# Redesigning a minibinder for a Veillonella SHS2 domain-containing protein

Target, an SHS2 domain-containing protein from Veillonella: MSSGFIGIAMGNKQTVAIGMTKTKQGIIINDIIVEKRQDSLLNDCKRLVSTYSLEEIPIGITAVSERQEKVIVTPSLSRLEIKQMLHWSVPEFVTWPEGSYYFDFVSIDLPNQERISGRDKLIYVVALKKEQIAELATGVLKGGGNLKIIDYAPGPIAHRFVEKEGAVIGIVHQDTLELTGWYNCVCLCTKNVSFVDIDIMKELEEIEMTLFSYGVSGIAGVYFYEKLQWQLSEDDRLAVFEKYSKLTSIPFEKIEEVELRESSMIERSDLFLVDMAIGLAYRGIIKEKRLIVN

Starting minibinder: MDDDFGSGGDTPRSVARRQAARELGEIDPQVVLDRLAYVRTNPNVTDAQRAAFFAELAMLWRQLAKAKSKEEYKAVKARILALL

The predicted pose of the binder on its target:
């Protein structure tokens, strides 16, 4: 019998925890916890882990927080050579004090090259503050939990996408729409746009051109996490759907269908945290490598 | 906002992006992609020129990865930016 895994996603207003178990019939969600934020990341996390007796089940966690990121294109380099290069290059784009952050990276071959070996590399780098990572880690551990993964937001959602297809995630923040473009579980671009008088089709076309420049054939699916302060009009939704296919997701058929059918527009802000928690738990169940560990 | 890489390759936006990268001392991934496409597809670039460009680019990036000081890193980065 495969063990369970818990994904925890902490936002500004809510914390969501999702417990998953792999069974003979497939992967099921067997626990859903939604709480309002009350205190620090550390204290809210500690309380959640101890209150719901999560101590024996492996835990992955993320929080909505500042990240600094960069996409790099290089000729073929080994993983060691990339790591050595990043020692020098990361401090150039991370504005936080030296020693105050961790970074990690994912490297894939640049798409659509004919060479079998020596392919150019497409590298995504992300940095998170040590203080935030320490708060999450301490919260889980002092709550008695079994911490296995700390990841960046919105990274866990990438497990909803089929590899080698372009995809877009749209996330509404306080006064902006964050659009991220993805390929092969790698974030290739991030745009933050004001949602006042937004031309969503123009913004999506710009992301498509950026993905195309990396060798991706286009956007196969788009998923928006809307909120009351900004929502696509029905005409815009139709235009997006007519141009882009429905996102192909991780096979959570029972869970994904229920959540989509039962969500209101207000509860769709919770869906961002839910999908991150699902992604973390799913990744823990299949034991795939993470972008940021420990 | 169109960044169209048809035959001939360079757009006013592409040229501006390349100049900004040099002024900021930053290796912008879009600048790299633009130059790769330009060198690969421009009919005025000979096969010898193409081979020399990619050989020098690969050599410089390996030197960048092997840099032993911040000064060496910056010097090699400037050479990469000049090549792009």
């Amino acid at each position: 019998m495969s063990s369970g895994f818990i994904g925890i996603a902490m936002g500004n207003k809510q914390t969501v925890a999702i417990g998953m178990t792999k069974t003979k019939q497939g992967i099921i969600i067997n626990d859903i916890i939604v709480e309002k934020r009350q205190d620090s990341l550390l204290n809210d996390c500690k309380r959640l882990v101890s209150t719901y007796s999560l101590e024996e089940i492996p835990i992955g966690i993320t929080a909505v927080s500042e990240r600094q990121e960069k996409v790099i294109v290089t000729p073929s380099l080994s993983r060691l050579e990339i790591k050595q290069m990043l020692h020098w290059s990361v401090p150039e784009f991370v504005t936080w004090p030296e020693g105050s952050y961790y970074f990690d990276f994912v490297s894939i071959d640049l798409p659509n090259q004919e060479r079998i070996s020596g392919r150019d590399k497409l590298i995504y780098v992300v940095a998170l503050k040590k203080e935030q990572i320490a708060e999450l880690a301490t919260g889980v551990l002092k709550g008695g939990g079994n911490l296995k993964i700390i990841d960046y937001a919105p990274g866990p959602i990438a497990h909803r996408f089929v590899e080698k297809e372009g995809a877009v995630i749209g996330i509404v923040h306080q006064d902006t729409l964050e659009l991220t473009g993805w390929y092969n579980c790698v974030c290739l671009c991030t745009k933050n746009v004001s949602f006042v008088d937004i031309d969503i089709m123009k913004e999506l076309e710009e992301i498509e051109m950026t993905l195309f420049s990396y060798g991706v054939s286009g956007i196969a699916g788009v998923y928006f996490y809307e909120k009351l302060q900004w929502q696509l009009s029905e005409d815009d939704r139709l235009a997006v759907f007519e141009k882009y296919s429905k996102l192909t997701s991780i096979p959570f058929e029972k869970i994904e269908e229920v959540e989509l059918r039962e969500s209101s527009m207000i509860e769709r802000s919770d869906l961002f945290l839910v999908d991150m928690a699902i992604g973390l738990a799913y990744r823990g169940i299949i034991k795939e490598k993470r972008l940021i560990v420990n | 906002m169109d960044d169209d890489f048809g035959s001939g390759g360079d757009t006013p936006r592409s040229v501006a992006r390349r100049q900004a990268a040099r002024e900021l001392g930053e290796i912008d991934p879009q600048v790299v992609l633009d130059r790769l496409a330009y060198v690969r597809t421009n009919p005025n670039v000979t096969d010898a020129q193409r081979a020399a460009f990619f050989a020098e680019l690969a050599m410089l990036w390996r030197q960048l990865a092997k840099a032993k000081s911040k000064e060496e890193y910056k010097a090699v980065k400037a050479r990469i930016l000049a090549l792009l």

All structures and binding effects described here are computed, not measured.

## 1. W61Y and K74A

Problem: What happens when the binder takes W61Y in helix 3 and K74A in helix 4?

Solution: The candidate is expected to be a stronger binder and becomes the parent. The smaller Y61 keeps tryptophan's packing against target T74, P75 and M85 and adds L77, while binder R62 loses a hydrogen bond to the target S76 backbone. Position 74 makes no lasting contact either way. Tyrosine may fit this largely nonpolar patch better, but neither substitution is tested alone.

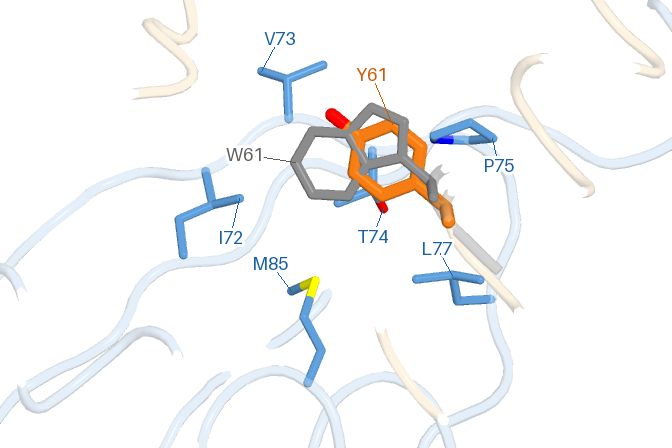
W61Y, with the old side chain gray, the new one orange, and target residues including T74, P75, L77 and M85 blue. The close-ups each come from a single predicted structure, whose polar contacts are dashed; a bond that most other predictions lack is treated as absent in the text.

## 2. L57Y

Problem: How does L57Y, an aromatic ring in place of leucine in helix 3, fare?

Solution: It outperforms the parent in silico and is carried forward. Both side chains rest on target P75, but a flat ring can stack against proline, which may explain the gain. Elsewhere, binder P29 picks up target Y214, while binder Y61 and R62 stop packing against target L77 and E81, respectively.

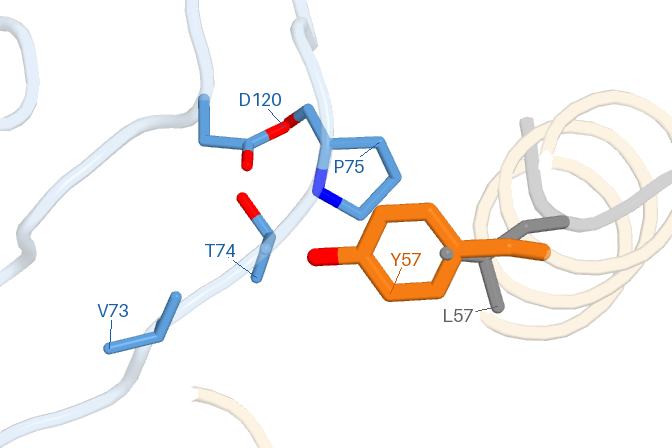
L57Y beside target V73, T74, P75 and D120.

## 3. R40T and K70M

Problem: What comes of removing two positive charges, with R40T in helix 2 and K70M in helix 4?

Solution: The pair is predicted to be tolerated, with no gain, so the parent stays. R40 only grazes target D120 in the parent, and T40 has no regular partner; binder Y57 now packs against D120 and hydrogen-bonds to it. M70 lies against target W88 as K70 does, suggesting that this contact relies on lysine's hydrocarbon stem more than its charge.

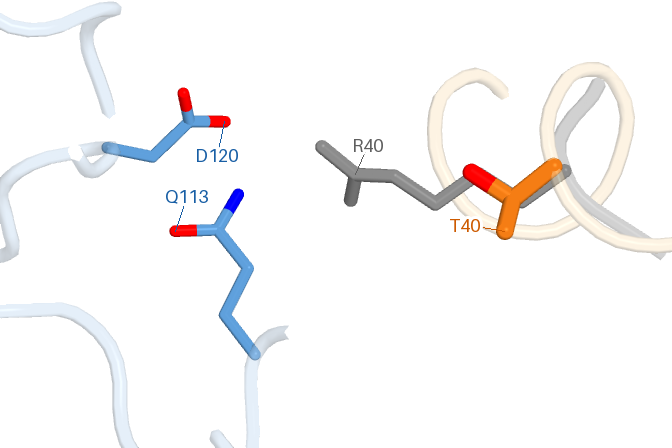
R40T near target Q113 and D120.

## 4. A58P and A82L

Problem: How does the binder respond to A58P in helix 3 with A82L in helix 4?

Solution: The predicted effect is neutral, and neither is kept. P58 packs against target P75, which alanine hardly reaches, while position 82 stays out of contact. Binder P29 loses target Y214 and binder Y61 loses target M85, so gains and losses may cancel.

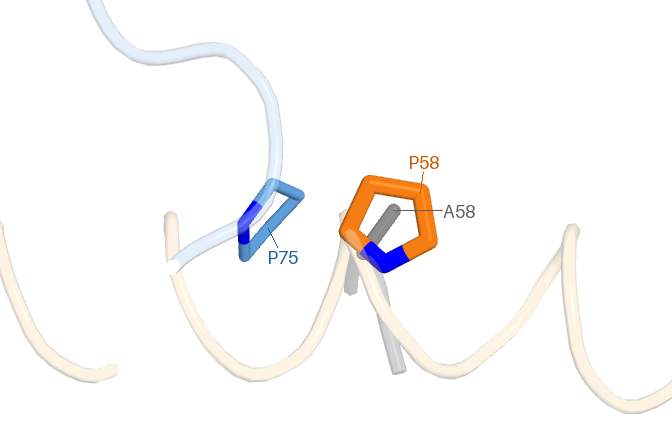
A58P beside target P75.

## 5. Y57L and K70P

Problem: What follows when Y57L restores leucine in helix 3 and K70P puts proline in helix 4?

Solution: The candidate is expected to be a much weaker binder and is dropped. L57 still meets target P75, and P70 still meets target W88. Binder P29 and Y73 lose target Y214 and S89, although binder Y61, R62 and A65 gain packing on target L77, E81 and M85. Undoing the favorable tyrosine probably accounts for part of the loss. Proline's rigid backbone may add to it, but its share is not isolated.

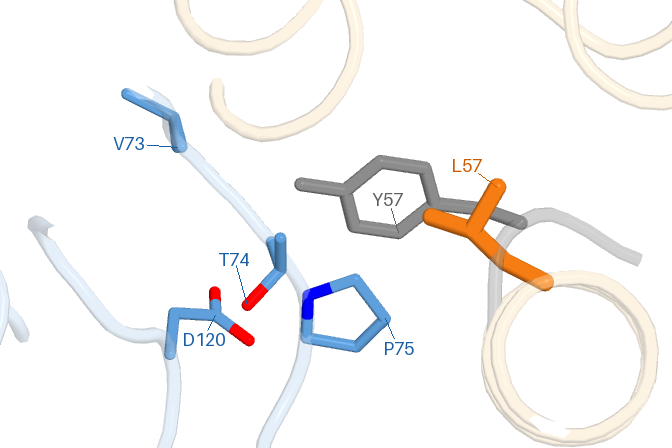
Y57L beside target V73, T74, P75 and D120.

## 6. A51R

Problem: Does A51R, which adds a long, positive side chain to helix 3, matter?

Solution: The candidate is level with the parent by the score and is not adopted. Neither alanine nor arginine holds a contact with the target, so the new charge apparently finds no partner.

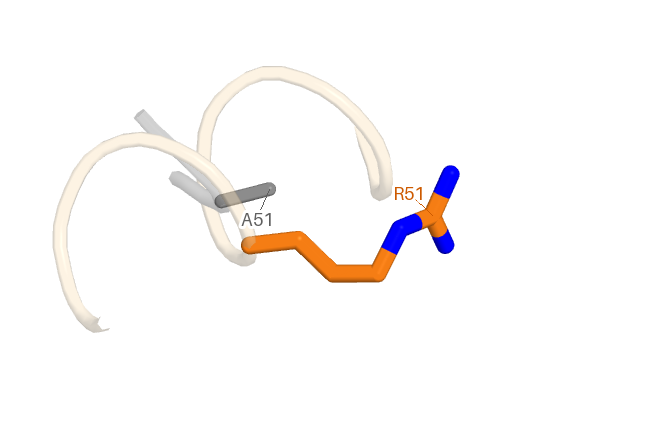
A51R, with no target residue near enough to draw.

## 7. E23A

Problem: What does removing a negative charge from helix 1 with E23A do?

Solution: Predicted binding is essentially unchanged, and the parent stands. Position 23 engages the target with neither side chain, which probably explains why its charge matters so little.

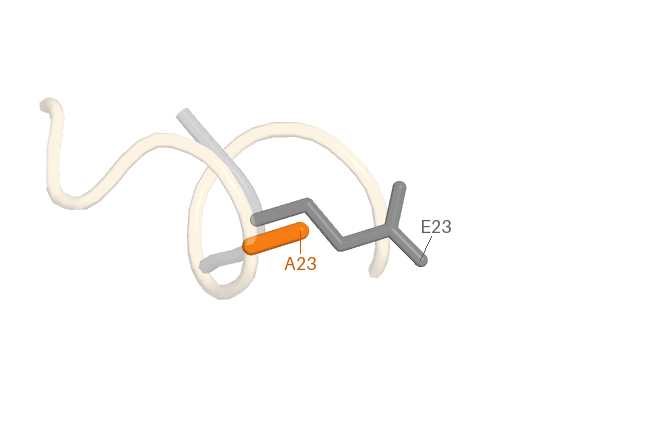
E23A, with no target residue within drawing range.

## 8. P29M and Y73S

Problem: What is the effect of P29M in helix 2 together with Y73S in helix 4?

Solution: The predicted effect is strongly negative, and the candidate is discarded. It cannot be placed reliably on the target, so its contacts are unknown. In the parent, P29 rests on target Y214, and Y73 packs against target W88, S89 and E92 while hydrogen-bonding to E92. Serine is probably too short to do that work, but the loss of proline could also be responsible.

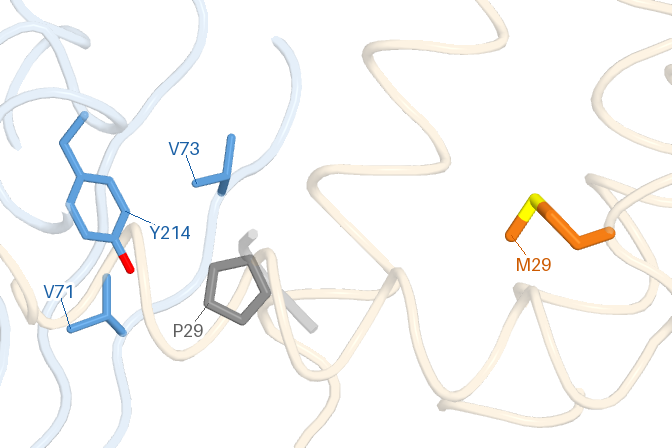
P29M, with the variant overlaid on the parent's pose, near target V71, V73 and Y214.

## 9. T11P and Q63E

Problem: How do T11P in a loop and Q63E in helix 3 affect the design?

Solution: Together they are predicted to be tolerated but bring no advantage, and neither is retained. Both positions lack a stable target contact before and after. Although 63 lies between interface residues, neighboring side chains on a helix point in different directions.

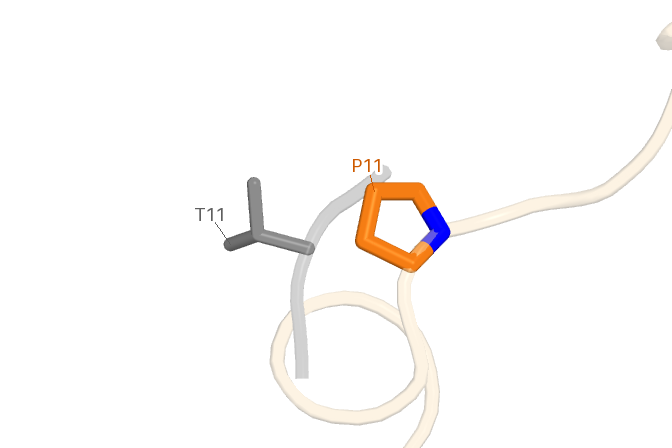
T11P, with no target residue close enough to show.

## 10. F5Y and A67M

Problem: What results from two loop substitutions, F5Y and A67M?

Solution: The candidate underperforms in silico, so the parent remains. Position 5 has no persistent contact. M67 keeps alanine's backbone hydrogen bond to target W88 and adds packing against it. Binder Y61 gains target L77, while binder P29 loses target Y214. These contacts do not clearly explain the decline, and neither substitution can be blamed alone.

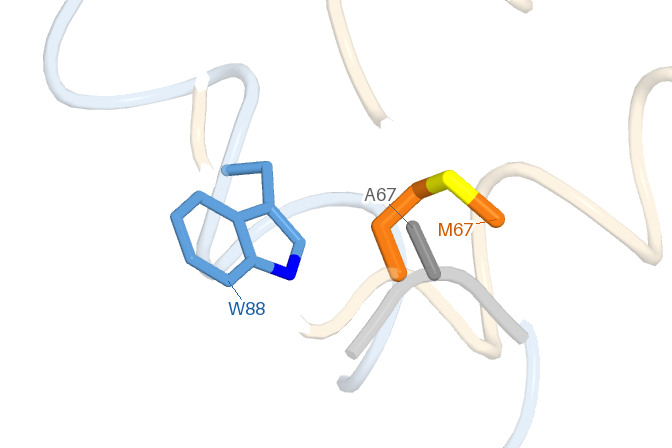
A67M beside target W88.

## 11. T11P and A58P

Problem: What happens when T11P in the loop is combined with A58P in helix 3?

Solution: The computed result matches the parent's, and both are set aside. P11 again has no target partner, and P58 again packs against target P75. With two different companion substitutions, that closer contact has brought no net benefit.

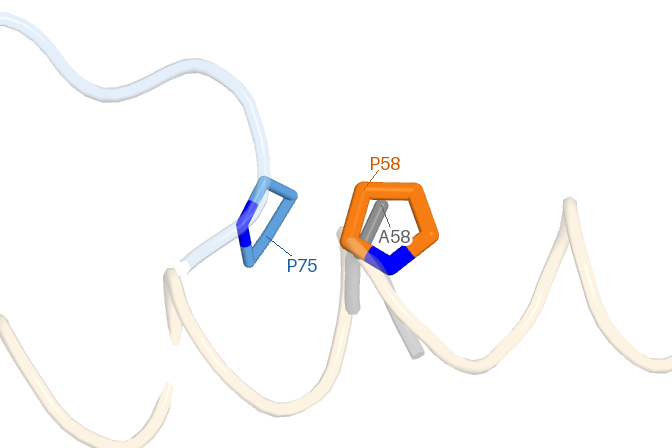
A58P next to target P75.

## 12. Y57W and L64I

Problem: How does helix 3 fare with a larger ring, Y57W, and a leucine isomer, L64I?

Solution: The candidate is neither superior nor inferior by the score, so Y57 and L64 stay. W57 spreads beyond target P75 to V73, T74 and D120, and I64 keeps leucine's contact with target M85. Binder Y61 and A67 also gain packing on target L77 and W88. Either ring seems to serve at 57, and the wider footprint adds no predicted strength in this pairing.

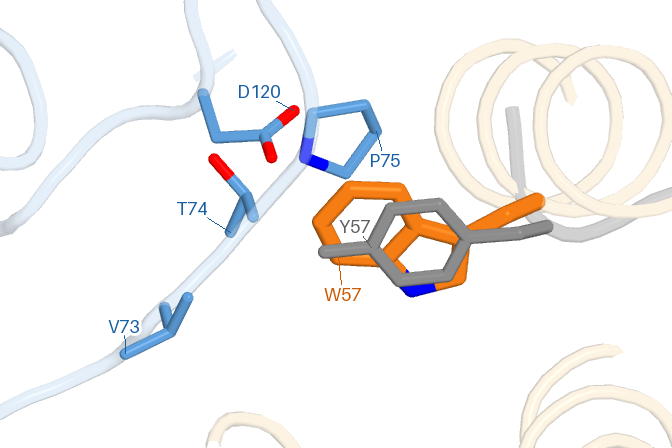
Y57W beside target V73, T74, P75 and D120.

## 13. Q30K and Y57L

Problem: What comes of pairing Q30K in helix 2 with Y57L in helix 3?

Solution: The combination is predicted to be damaging and is rejected. Q30 hydrogen-bonds to target S213, whereas K30 only brushes target T210. L57 stays on target P75, binder P29 loses target Y214, and binder R62 regains packing on target E81. Leucine is already known to trail tyrosine at 57 in these predictions, so the cost of the missing hydrogen bond is uncertain.

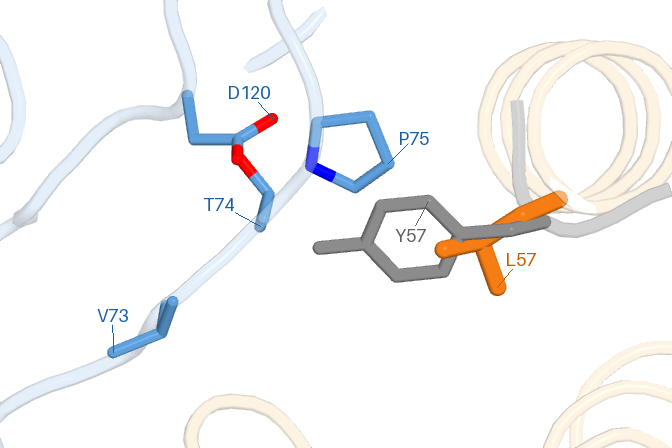
Y57L near target V73, T74, P75 and D120.

## 14. I27K and A65K

Problem: What do two new lysines do, I27K in a loop and A65K in helix 3?

Solution: The candidate is far inferior by the score and is not kept. No trustworthy binding arrangement emerges. In the parent, I27 has no steady contact, while the small A65 sits against target E81. Lysine could in principle pair with that glutamate, but may be too long for the space. I27K could instead disturb the binder's own fold; the two effects are not separated.

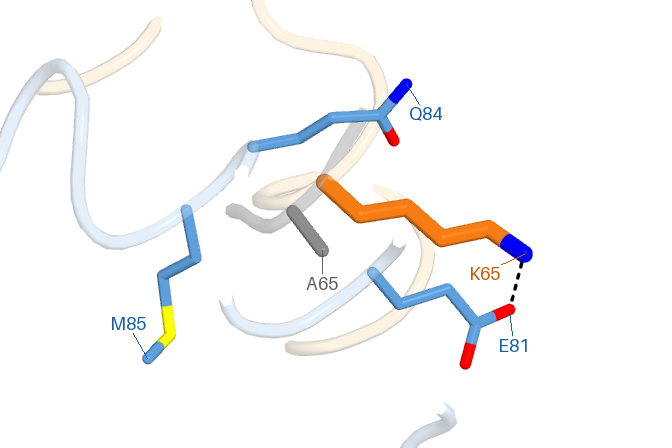
A65K near target E81, Q84 and M85.

## 15. F5S and S69M

Problem: How do the loop substitutions F5S and S69M compare with the parent?

Solution: They make no appreciable difference in silico and are not adopted. Position 5 remains without a partner, and M69 only skims target W88, as serine does. The longer side chain apparently finds no useful surface.

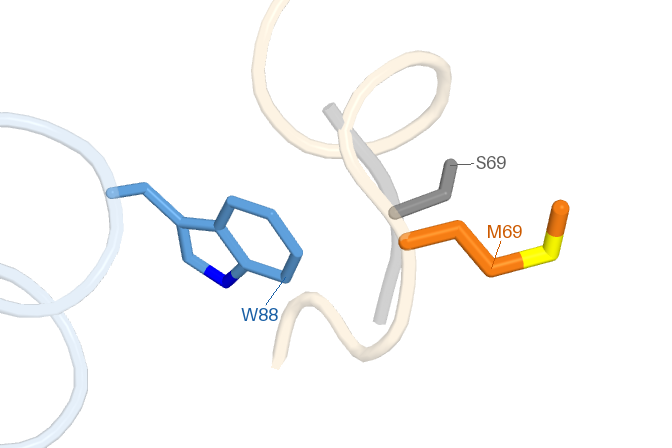
S69M near target W88.

## The best design and what the target favors

The best design is candidate 2, which carries L57Y, W61Y and K74A. It is expected to be a much stronger binder than the start, and its interface is modelled with confidence.

Final sequence: MDDDFGSGGDTPRSVARRQAARELGEIDPQVVLDRLAYVRTNPNVTDAQRAAFFAEYAMLYRQLAKAKSKEEYAAVKARILALL

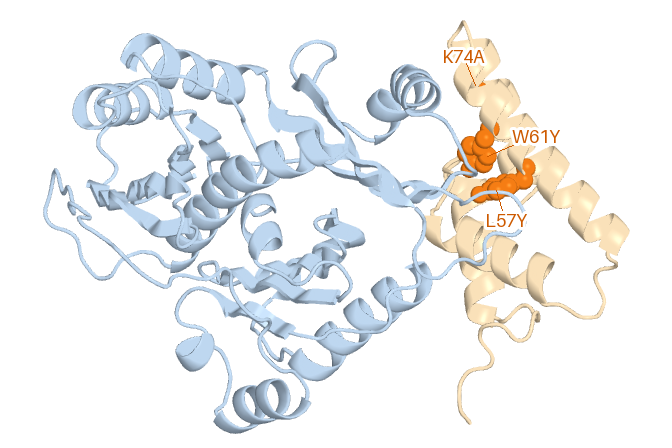
The final complex, with the target pale blue, the binder pale orange and the side chains that differ from the start as orange spheres.

The predictions favor aromatic side chains on binder helix 3 around target P75. Tyrosine at 57 has the clearest support, with tryptophan comparable alongside L64I. Y61 covers target T74, P75 and M85, and leucine or isoleucine at 64 also meets M85. Target E81 forms a salt bridge with binder R62 and packs against the small A65.

Target W88 hydrogen-bonds to the backbone of binder A67 and packs against binder Y73 and a long side chain, lysine or methionine, at 70. Target E92 takes a hydrogen bond from binder Y73 and a salt bridge from binder K77. On helix 2, the nonpolar P29, V32 and L33 together cover target V73, L110 and Y214, while Q30 hydrogen-bonds to target S213. Several of these residues are never varied, so their roles rest on the modelled structure alone.

The predictions argue against leucine at 57 and, most strongly, against the pairs P29M with Y73S, I27K with A65K, and Y57L with K70P. F5Y with A67M and Q30K with Y57L are also unfavorable. Changing charge at the noncontacting positions 23 and 51 offers no predicted gain, and extra contacts alone do not guarantee one.